# Mutating a minibinder against Spore-associated protein A

Target sequence: MFKKFRTAALLTAALATGSLALASPASAAAPVADYNGVCGSGYGVVNYANIGSKGTVFLTYNNSNGYNCAVTVRANPGSAVEMTVGLKRTSDPASAAEVDSGQYTTYAGPVYRSAAGSCVDWFGNISGTNENRNETNCG

Starting binder sequence: QKGFEALKEMFLSYLEEYKKVKSDPNDKDKEEKLEKIRKNLEMFGEWLKDDEELQKLFKKYKE

Predicted starting complex, target first:
Amino acid sequence: MFKKFRTAALLTAALATGSLALASPASAAAPVADYNGVCGSGYGVVNYANIGSKGTVFLTYNNSNGYNCAVTVRANPGSAVEMTVGLKRTSDPASAAEVDSGQYTTYAGPVYRSAAGSCVDWFGNISGTNENRNETNCG
Amino acid sequence: QKGFEALKEMFLSYLEEYKKVKSDPNDKDKEEKLEKIRKNLEMFGEWLKDDEELQKLFKKYKE
């Protein structure tokens, strides 16, 4: 198995200022990692799931273009580990899934899918710990 | 690599790990490990439901 695909660049500059407005309410179970903004302008976090204590998979949405974007973010960056993010519309076959998988230090993704008016299935995986959601965000 | 190939590789990797853990008589945390791997297999098996070859493997791991 080849694991020489992307080493994620460390994008540590200015991350604290861009992500704070998107945090879930403090009274809910907090994400163990912070969304890093990598989906880009116009994308805001609309869902997330913790992957044990290892990290968080975020689902974002852009109201201007109707796309979801997903990213798996590590809670404690370090030596590269296997990381994956996957996203598809619920009705899509696996052949249409958007997946980024590799040996990463910080995050996997972003991956994008047009999803306006559709439910999505999405998952994150860090070192074999998997967390997924099915049939979410159907608007 | 395309998203489908990544899903297939992950699924096959978990099938192999399941067999390895299941066959180890000395694994103290065997049941907990198998349940974690089973959770992975169930998700990837569902995503890959239209692949006949992989579905044959998926059905057999449960037996």

All structures were computed, and each mutation's effect was inferred from the modelled interface rather than measured.

## Trial 1: G3A/M10F/Y14E/W47Q

Bearing G3A/M10F/Y14E/W47Q, the binder was predicted to bind far less strongly. It could not be placed reliably on the target. In the parent sequence, here the starting binder, Trp47 on helix 2 lay against target Leu87, Lys88, Ala97, Asp121 and Phe123, while Tyr14 on helix 1 hydrogen-bonded to target Asn125. Losing either ring could have been costly, but the four mutations could not be separated.

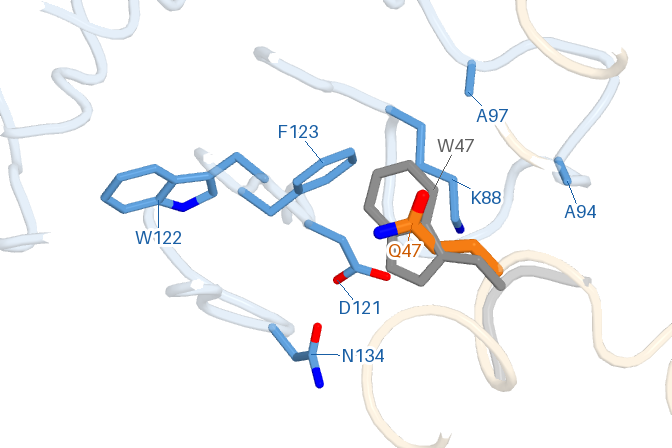
W47Q is overlaid on the parent's pose near target Lys88, Asp121 and Phe123, with the old side chain gray, the new one orange and target residues blue. These views use one predicted model apiece and draw its polar contacts as dashes; the text follows the consensus of the predictions, so the two can differ.

## Trial 2: W47Y

W47Y was predicted to be highly unfavorable for binding. No trustworthy pose emerged, although the side chain remained aromatic. Tyrosine's single ring probably could not cover the broad target patch that tryptophan's fused rings had spanned.

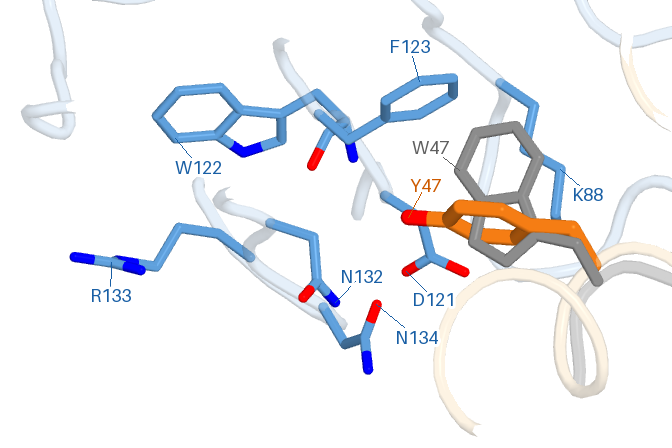
W47Y is overlaid on the parent's pose beside target Lys88, Asp121 and Phe123.

## Trial 3: M43P

For M43P, the prediction was much worse binding. Met43 had rested on target Phe123 and Asn132, and the mutant found no dependable placement. Proline lacks methionine's reach and a backbone NH, so it may have both removed that contact and distorted helix 2.

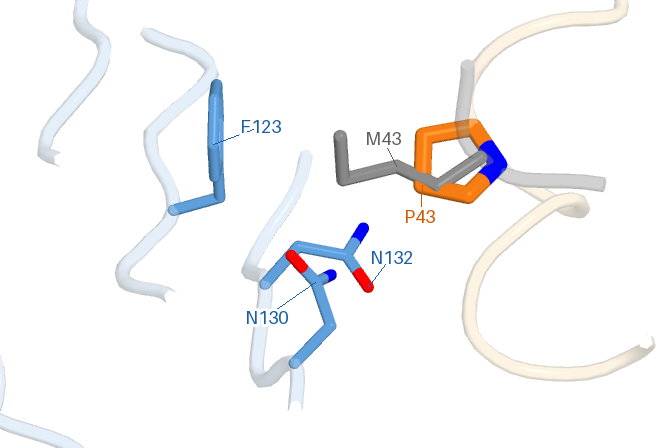
M43P is overlaid on the parent's pose near target Phe123 and Asn132.

## Trial 4: M43W

With M43W, the binder was expected to bind far less strongly. Trp43 still met target Phe123 and Asn132, and added hydrogen bonds to Asn132 and Asn134. However, binder Asn40 lost its hydrogen bond to target Asn125, and binder Lys36 left target Thr129. The rigid ring may have disturbed how helix 2 sat, outweighing its new bonds.

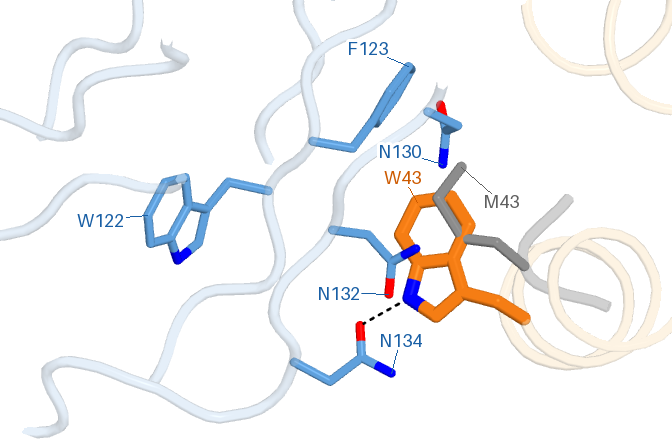
M43W is shown with target Phe123, Asn132 and Asn134.

## Trial 5: K39N

K39N was computed to be favorable for binding. On helix 2, Lys39 had only grazed target Asn130 and Glu131, whereas Asn39 hydrogen-bonded to the Asn130 backbone. Binder Trp47 also gained contact with target Gly86. A short amide apparently suited this spot better than a long, mobile amine. The mutant became the parent sequence.

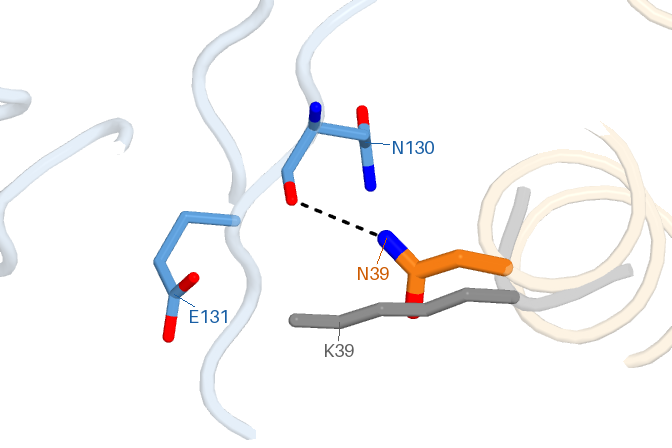
K39N is shown beside target Asn130 and Glu131.

## Trial 6: Q1D/K36A/N39D/L48M

The predicted verdict on Q1D/K36A/N39D/L48M was much worse. Lys36 on helix 2 had touched target Gly128 and Thr129 and hydrogen-bonded to the Ser127 backbone; Ala36 held none of these contacts. Asp39, which lacks asparagine's side-chain hydrogen-bond donor, lost the link to target Asn130. Positions 1 and 48 stayed marginal, making the helix 2 losses the likelier explanation.

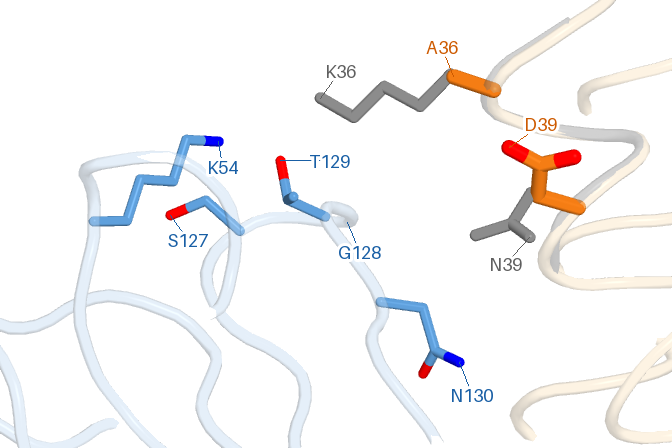
K36A and N39D are shown with target Ser127, Gly128, Thr129 and Asn130.

## Trial 7: Q1H/G3K/L7Q/M43L

Carrying Q1H/G3K/L7Q/M43L, the binder was predicted to bind far more weakly. Its position on the target became uncertain. Leu7 on helix 1 had covered target Val99 and Phe123, a nonpolar surface poorly matched to glutamine. Branched Leu43 might also have fitted less well than methionine, though no mutation was isolated.

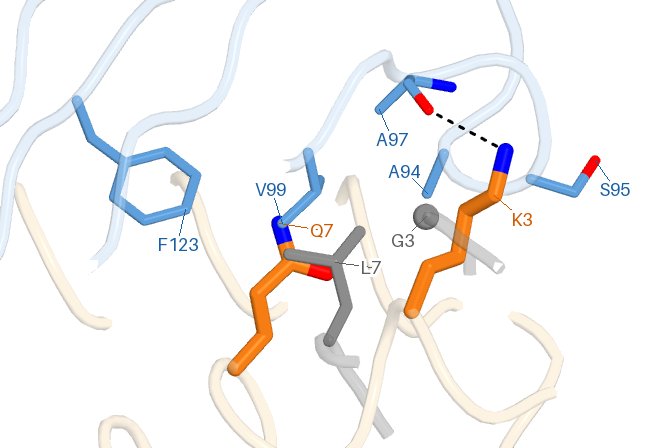
L7Q and G3K are shown near target Ala97, Val99 and Phe123.

## Trial 8: G3F/F4T/K36E/N39Y

G3F/F4T/K36E/N39Y was modelled as strongly unfavorable for binding. No reliable complex resulted. The set added bulk at Gly3, shrank the helix 1 residue lying on target Ala94 and Ser95, reversed the charge at position 36 and replaced Asn39's amide with a ring. Which of these mattered remained unresolved.

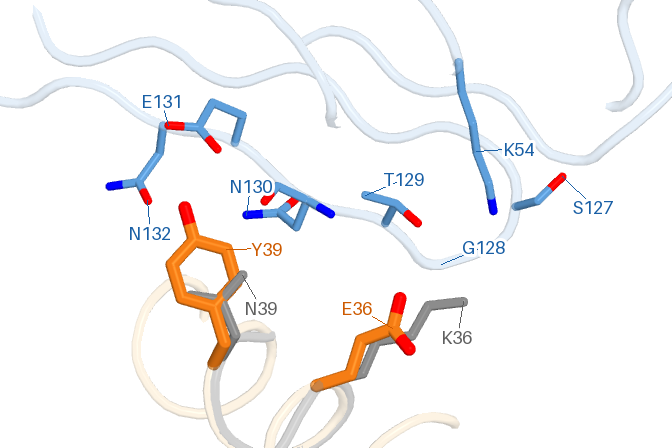
K36E and N39Y are overlaid on the parent's pose near target Lys54, Thr129 and Asn130.

## Trial 9: F4L/M10D/K20E/F44Y

For F4L/M10D/K20E/F44Y, the computed call was better. Leu4 preserved the contact with target Ala94 and Ser95, Tyr44 preserved that with Phe123, and Glu20 made no lasting contact. On helix 1, Asp10 traded methionine's contact with target Thr84 for a hydrogen bond to Ser101, despite sitting near the negative Glu82.

The binder's N-terminal loop also engaged a target strand: Gln1 and Gly3 formed backbone-to-backbone hydrogen bonds with Ser101 and Val99, respectively, and Lys2 settled against Asp100. This pairing plausibly contributed, but no single mutation could be credited. All four entered the parent sequence.

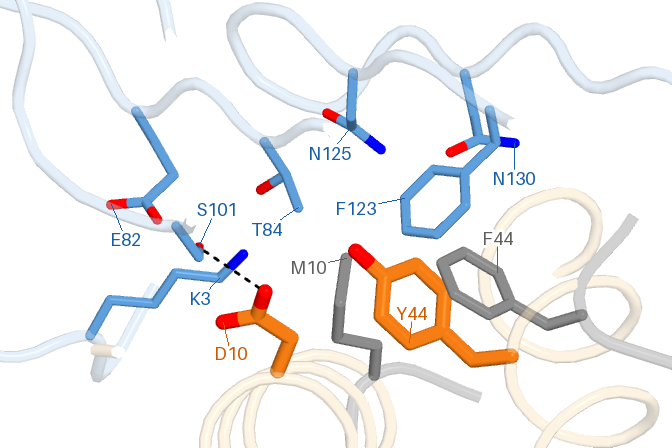
M10D and F44Y are shown with target Glu82, Thr84, Ser101 and Phe123.

## Trial 10: Q1V/L4A/N39S/W47F

Bearing Q1V/L4A/N39S/W47F, the binder was expected to bind much less strongly. Phe47 no longer reached target Gly86, Leu87 or Trp122, Ala4 lost target Ala94, and Val1 lost the backbone bond to target Ser101. Ser39 hydrogen-bonded to target Asn130, which Asn39 only brushed in this parent, but that apparently could not offset the losses.

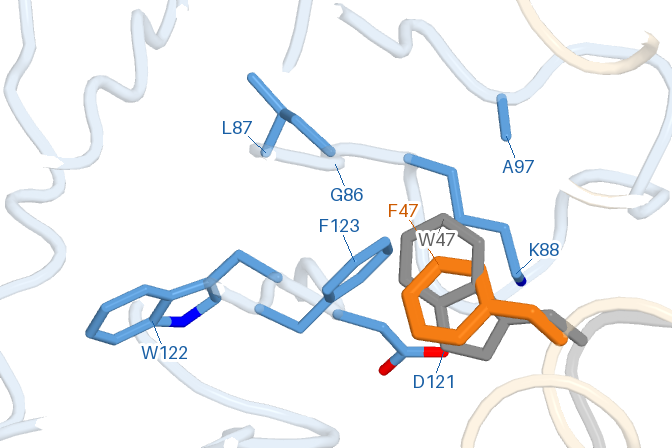
W47F is shown among target Gly86, Leu87, Trp122 and Phe123.

## Trial 11: Q1M

Q1M was predicted to be roughly neutral for binding. Met1 made the same bond to target Ser101 as Gln1. Because that bond joined two backbones, the side-chain swap probably mattered little. The parent sequence kept Gln1.

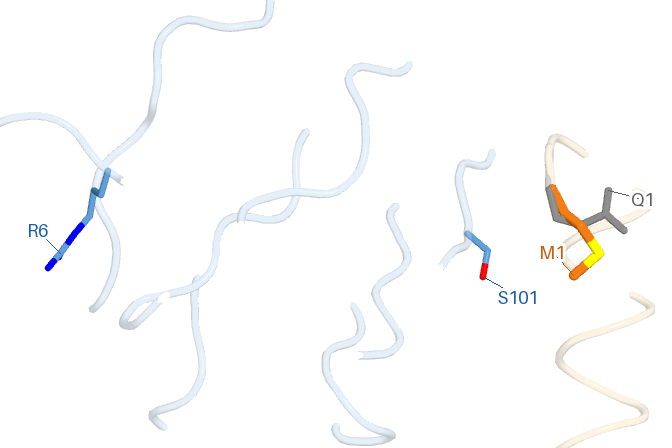
Q1M is shown beside target Ser101.

## Trial 12: Q1I/E20V/K36Q/M43E

The modelled outcome for Q1I/E20V/K36Q/M43E was far worse. The binder had no convincing placement. Glu43 put a carboxylate where methionine had covered target Phe123, and burying charge is usually expensive. That was a plausible cause, although the mutations at positions 1 and 36 also altered contacting residues.

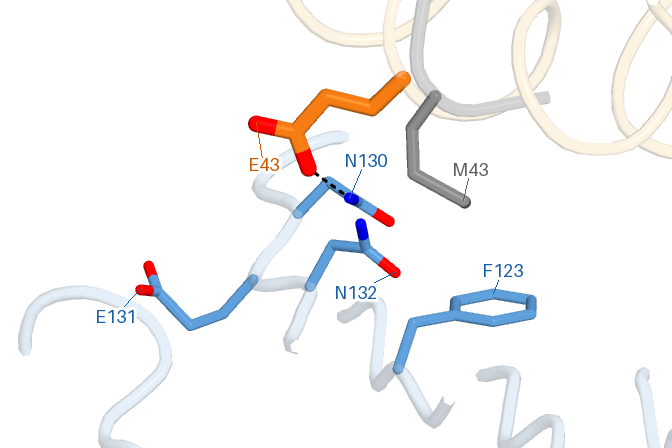
M43E is shown near target Phe123 and Asn132.

## Trial 13: K36R

With K36R, the binder was predicted to bind less strongly. Arg36 retained contact with target Gly128 but lost Thr129 and the hydrogen bond to the Ser127 backbone. It no longer sat close to the like-charged target Lys54, yet that relief seemingly did not repay the poorer fit against the target loop.

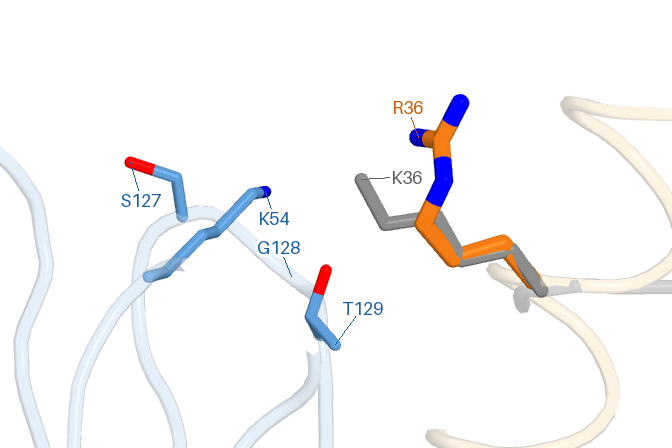
K36R is shown with target Lys54, Ser127, Gly128 and Thr129.

## Trial 14: S13W/M43Y/Y44I/W47F

S13W/M43Y/Y44I/W47F was computed to be very unfavorable for binding. No pose could be trusted. Ser13 had made no persistent contact, but binder residues 43, 44 and 47 had all touched target Phe123. Reshaping them together probably spoiled the fit around that ring.

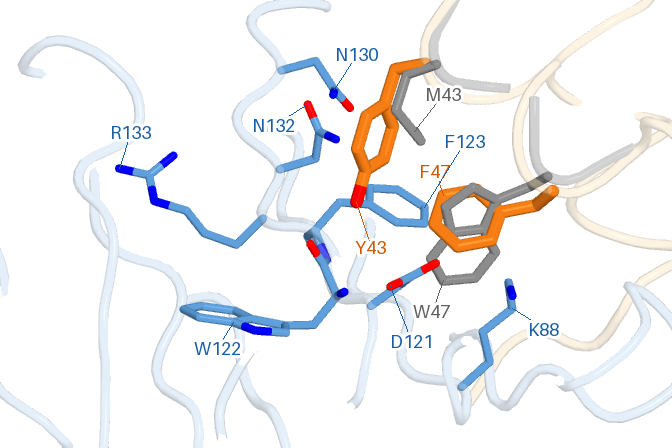
W47F and M43Y are overlaid on the parent's pose around target Phe123.

## Trial 15: E9R

For E9R, the prediction was essentially no difference. Neither glutamate nor arginine at this helix 1 position held onto the target, which likely explained why reversing the charge was tolerated. Binder Lys2 stopped resting on target Asp100, with little apparent cost. The parent sequence was retained.

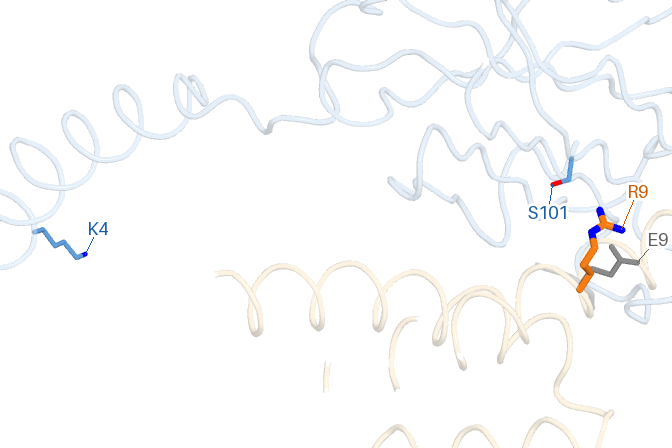
E9R is shown with target Lys4 and Ser101.

## Trial 16: K2S/E16K/N39D/Y44F

Carrying K2S/E16K/N39D/Y44F, the binder was expected to bind far more weakly. Ser2 could not maintain lysine's salt bridge to target Asp100, the pose shifted, and the backbone bonds to target Val99 and Ser101 disappeared. Phe44 still met target Phe123, while Lys16 and Asp39 made no stable contact. Release of the N-terminal loop offered a likely explanation, without identifying the responsible mutation.

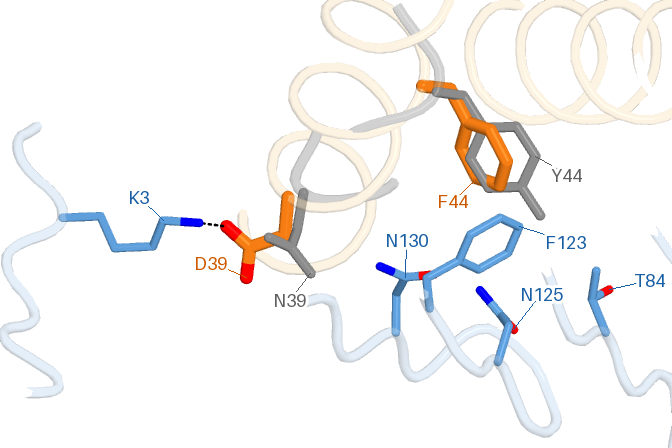
Y44F and N39D are shown near target Phe123 and Asn130.

## Trial 17: Q1M/K36E/L41I/D51H

The computed verdict on Q1M/K36E/L41I/D51H was better. Glu36 stayed against target Gly128, exchanged the Ser127 hydrogen bond for one to Thr129, and removed the like-charge pairing with Lys54. Met1 kept its backbone bond, Ile41 and His51 made no lasting target contact, and binder Asp50 gained contact with target Pro93.

Q1M alone had been about neutral, so K36E was an appealing explanation, but it was never isolated and had also appeared in the much poorer trial 8. All four mutations joined the parent sequence.

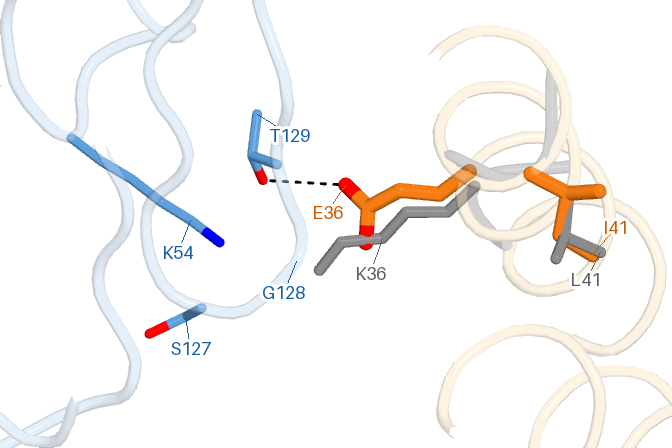
K36E and L41I are shown with target Lys54, Gly128 and Thr129.

## Trial 18: K2P/G3P/D10Q/N40S

K2P/G3P/D10Q/N40S was predicted to be highly unfavorable for binding. Gln10 hydrogen-bonded to target Thr84 and Ser101 without a charge opposing Glu82, and Ser40 preserved the bonds to target Asn125 and Gly128. However, the N-terminal loop lost its Asp100 salt bridge and its backbone bonds to Val99 and Ser101, and binder Asn39 lost its bond to target Asn130. Prolines restrict backbone shape and cannot donate backbone hydrogen bonds, so they probably undid the strand pairing.

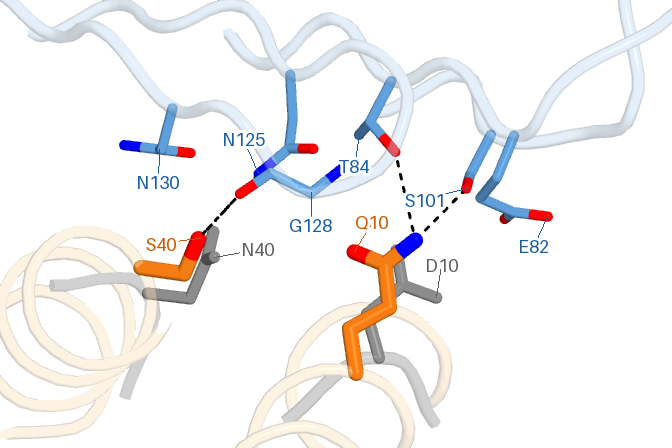
D10Q and N40S are shown with target Glu82, Thr84, Ser101, Asn125 and Gly128.

## The final design

The best design came from trial 17 and carried Q1M/F4L/M10D/K20E/K36E/K39N/L41I/F44Y/D51H. Its interface was confidently modelled, and its predicted binding was far better than the starting binder's.

Final binder sequence: MKGLEALKEDFLSYLEEYKEVKSDPNDKDKEEKLEEIRNNIEMYGEWLKDHEELQKLFKKYKE

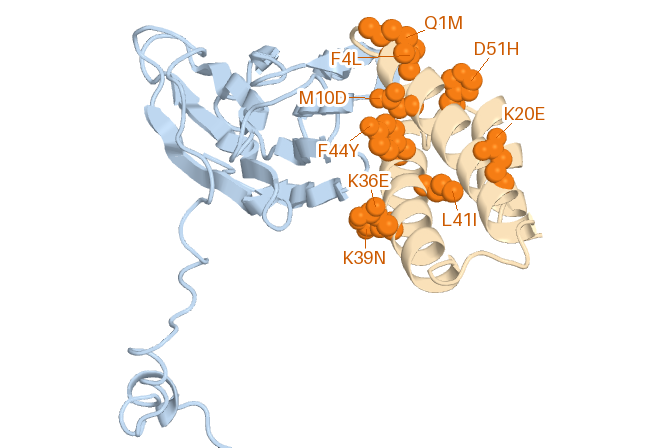
The final complex is shown with the target pale blue, the binder pale orange and side chains that differ from the start as orange spheres.

## What this target wants from a binder

The predictions favored a largely nonpolar cluster around target Phe123: binder Leu7, flexible Met43, aromatic Tyr44 and broad Trp47. Every variant that replaced Met43 or Trp47 fared far worse, including the single mutants. Nearby, binder Leu4 covered target Ala94 and Ser95.

Around that cluster, the favored design used polar side chains. Binder Tyr14 and Asn40 hydrogen-bonded to target Asn125, Asp10 to Ser101, Glu36 to Thr129 and Asn39 to the Asn130 backbone. Among these, only Asn39's benefit was shown by a single mutation. The predictions also favored an N-terminal loop able to pair with the backbone of target Val99 and Ser101, with Lys2 opposite target Asp100.

They argued against a smaller ring at binder position 47, a bulky ring or proline at 43, and arginine at 36. With less certainty, because other mutations came along, they disfavored polar side chains at 7 or 43, aspartate at 39 and prolines in the N-terminal loop.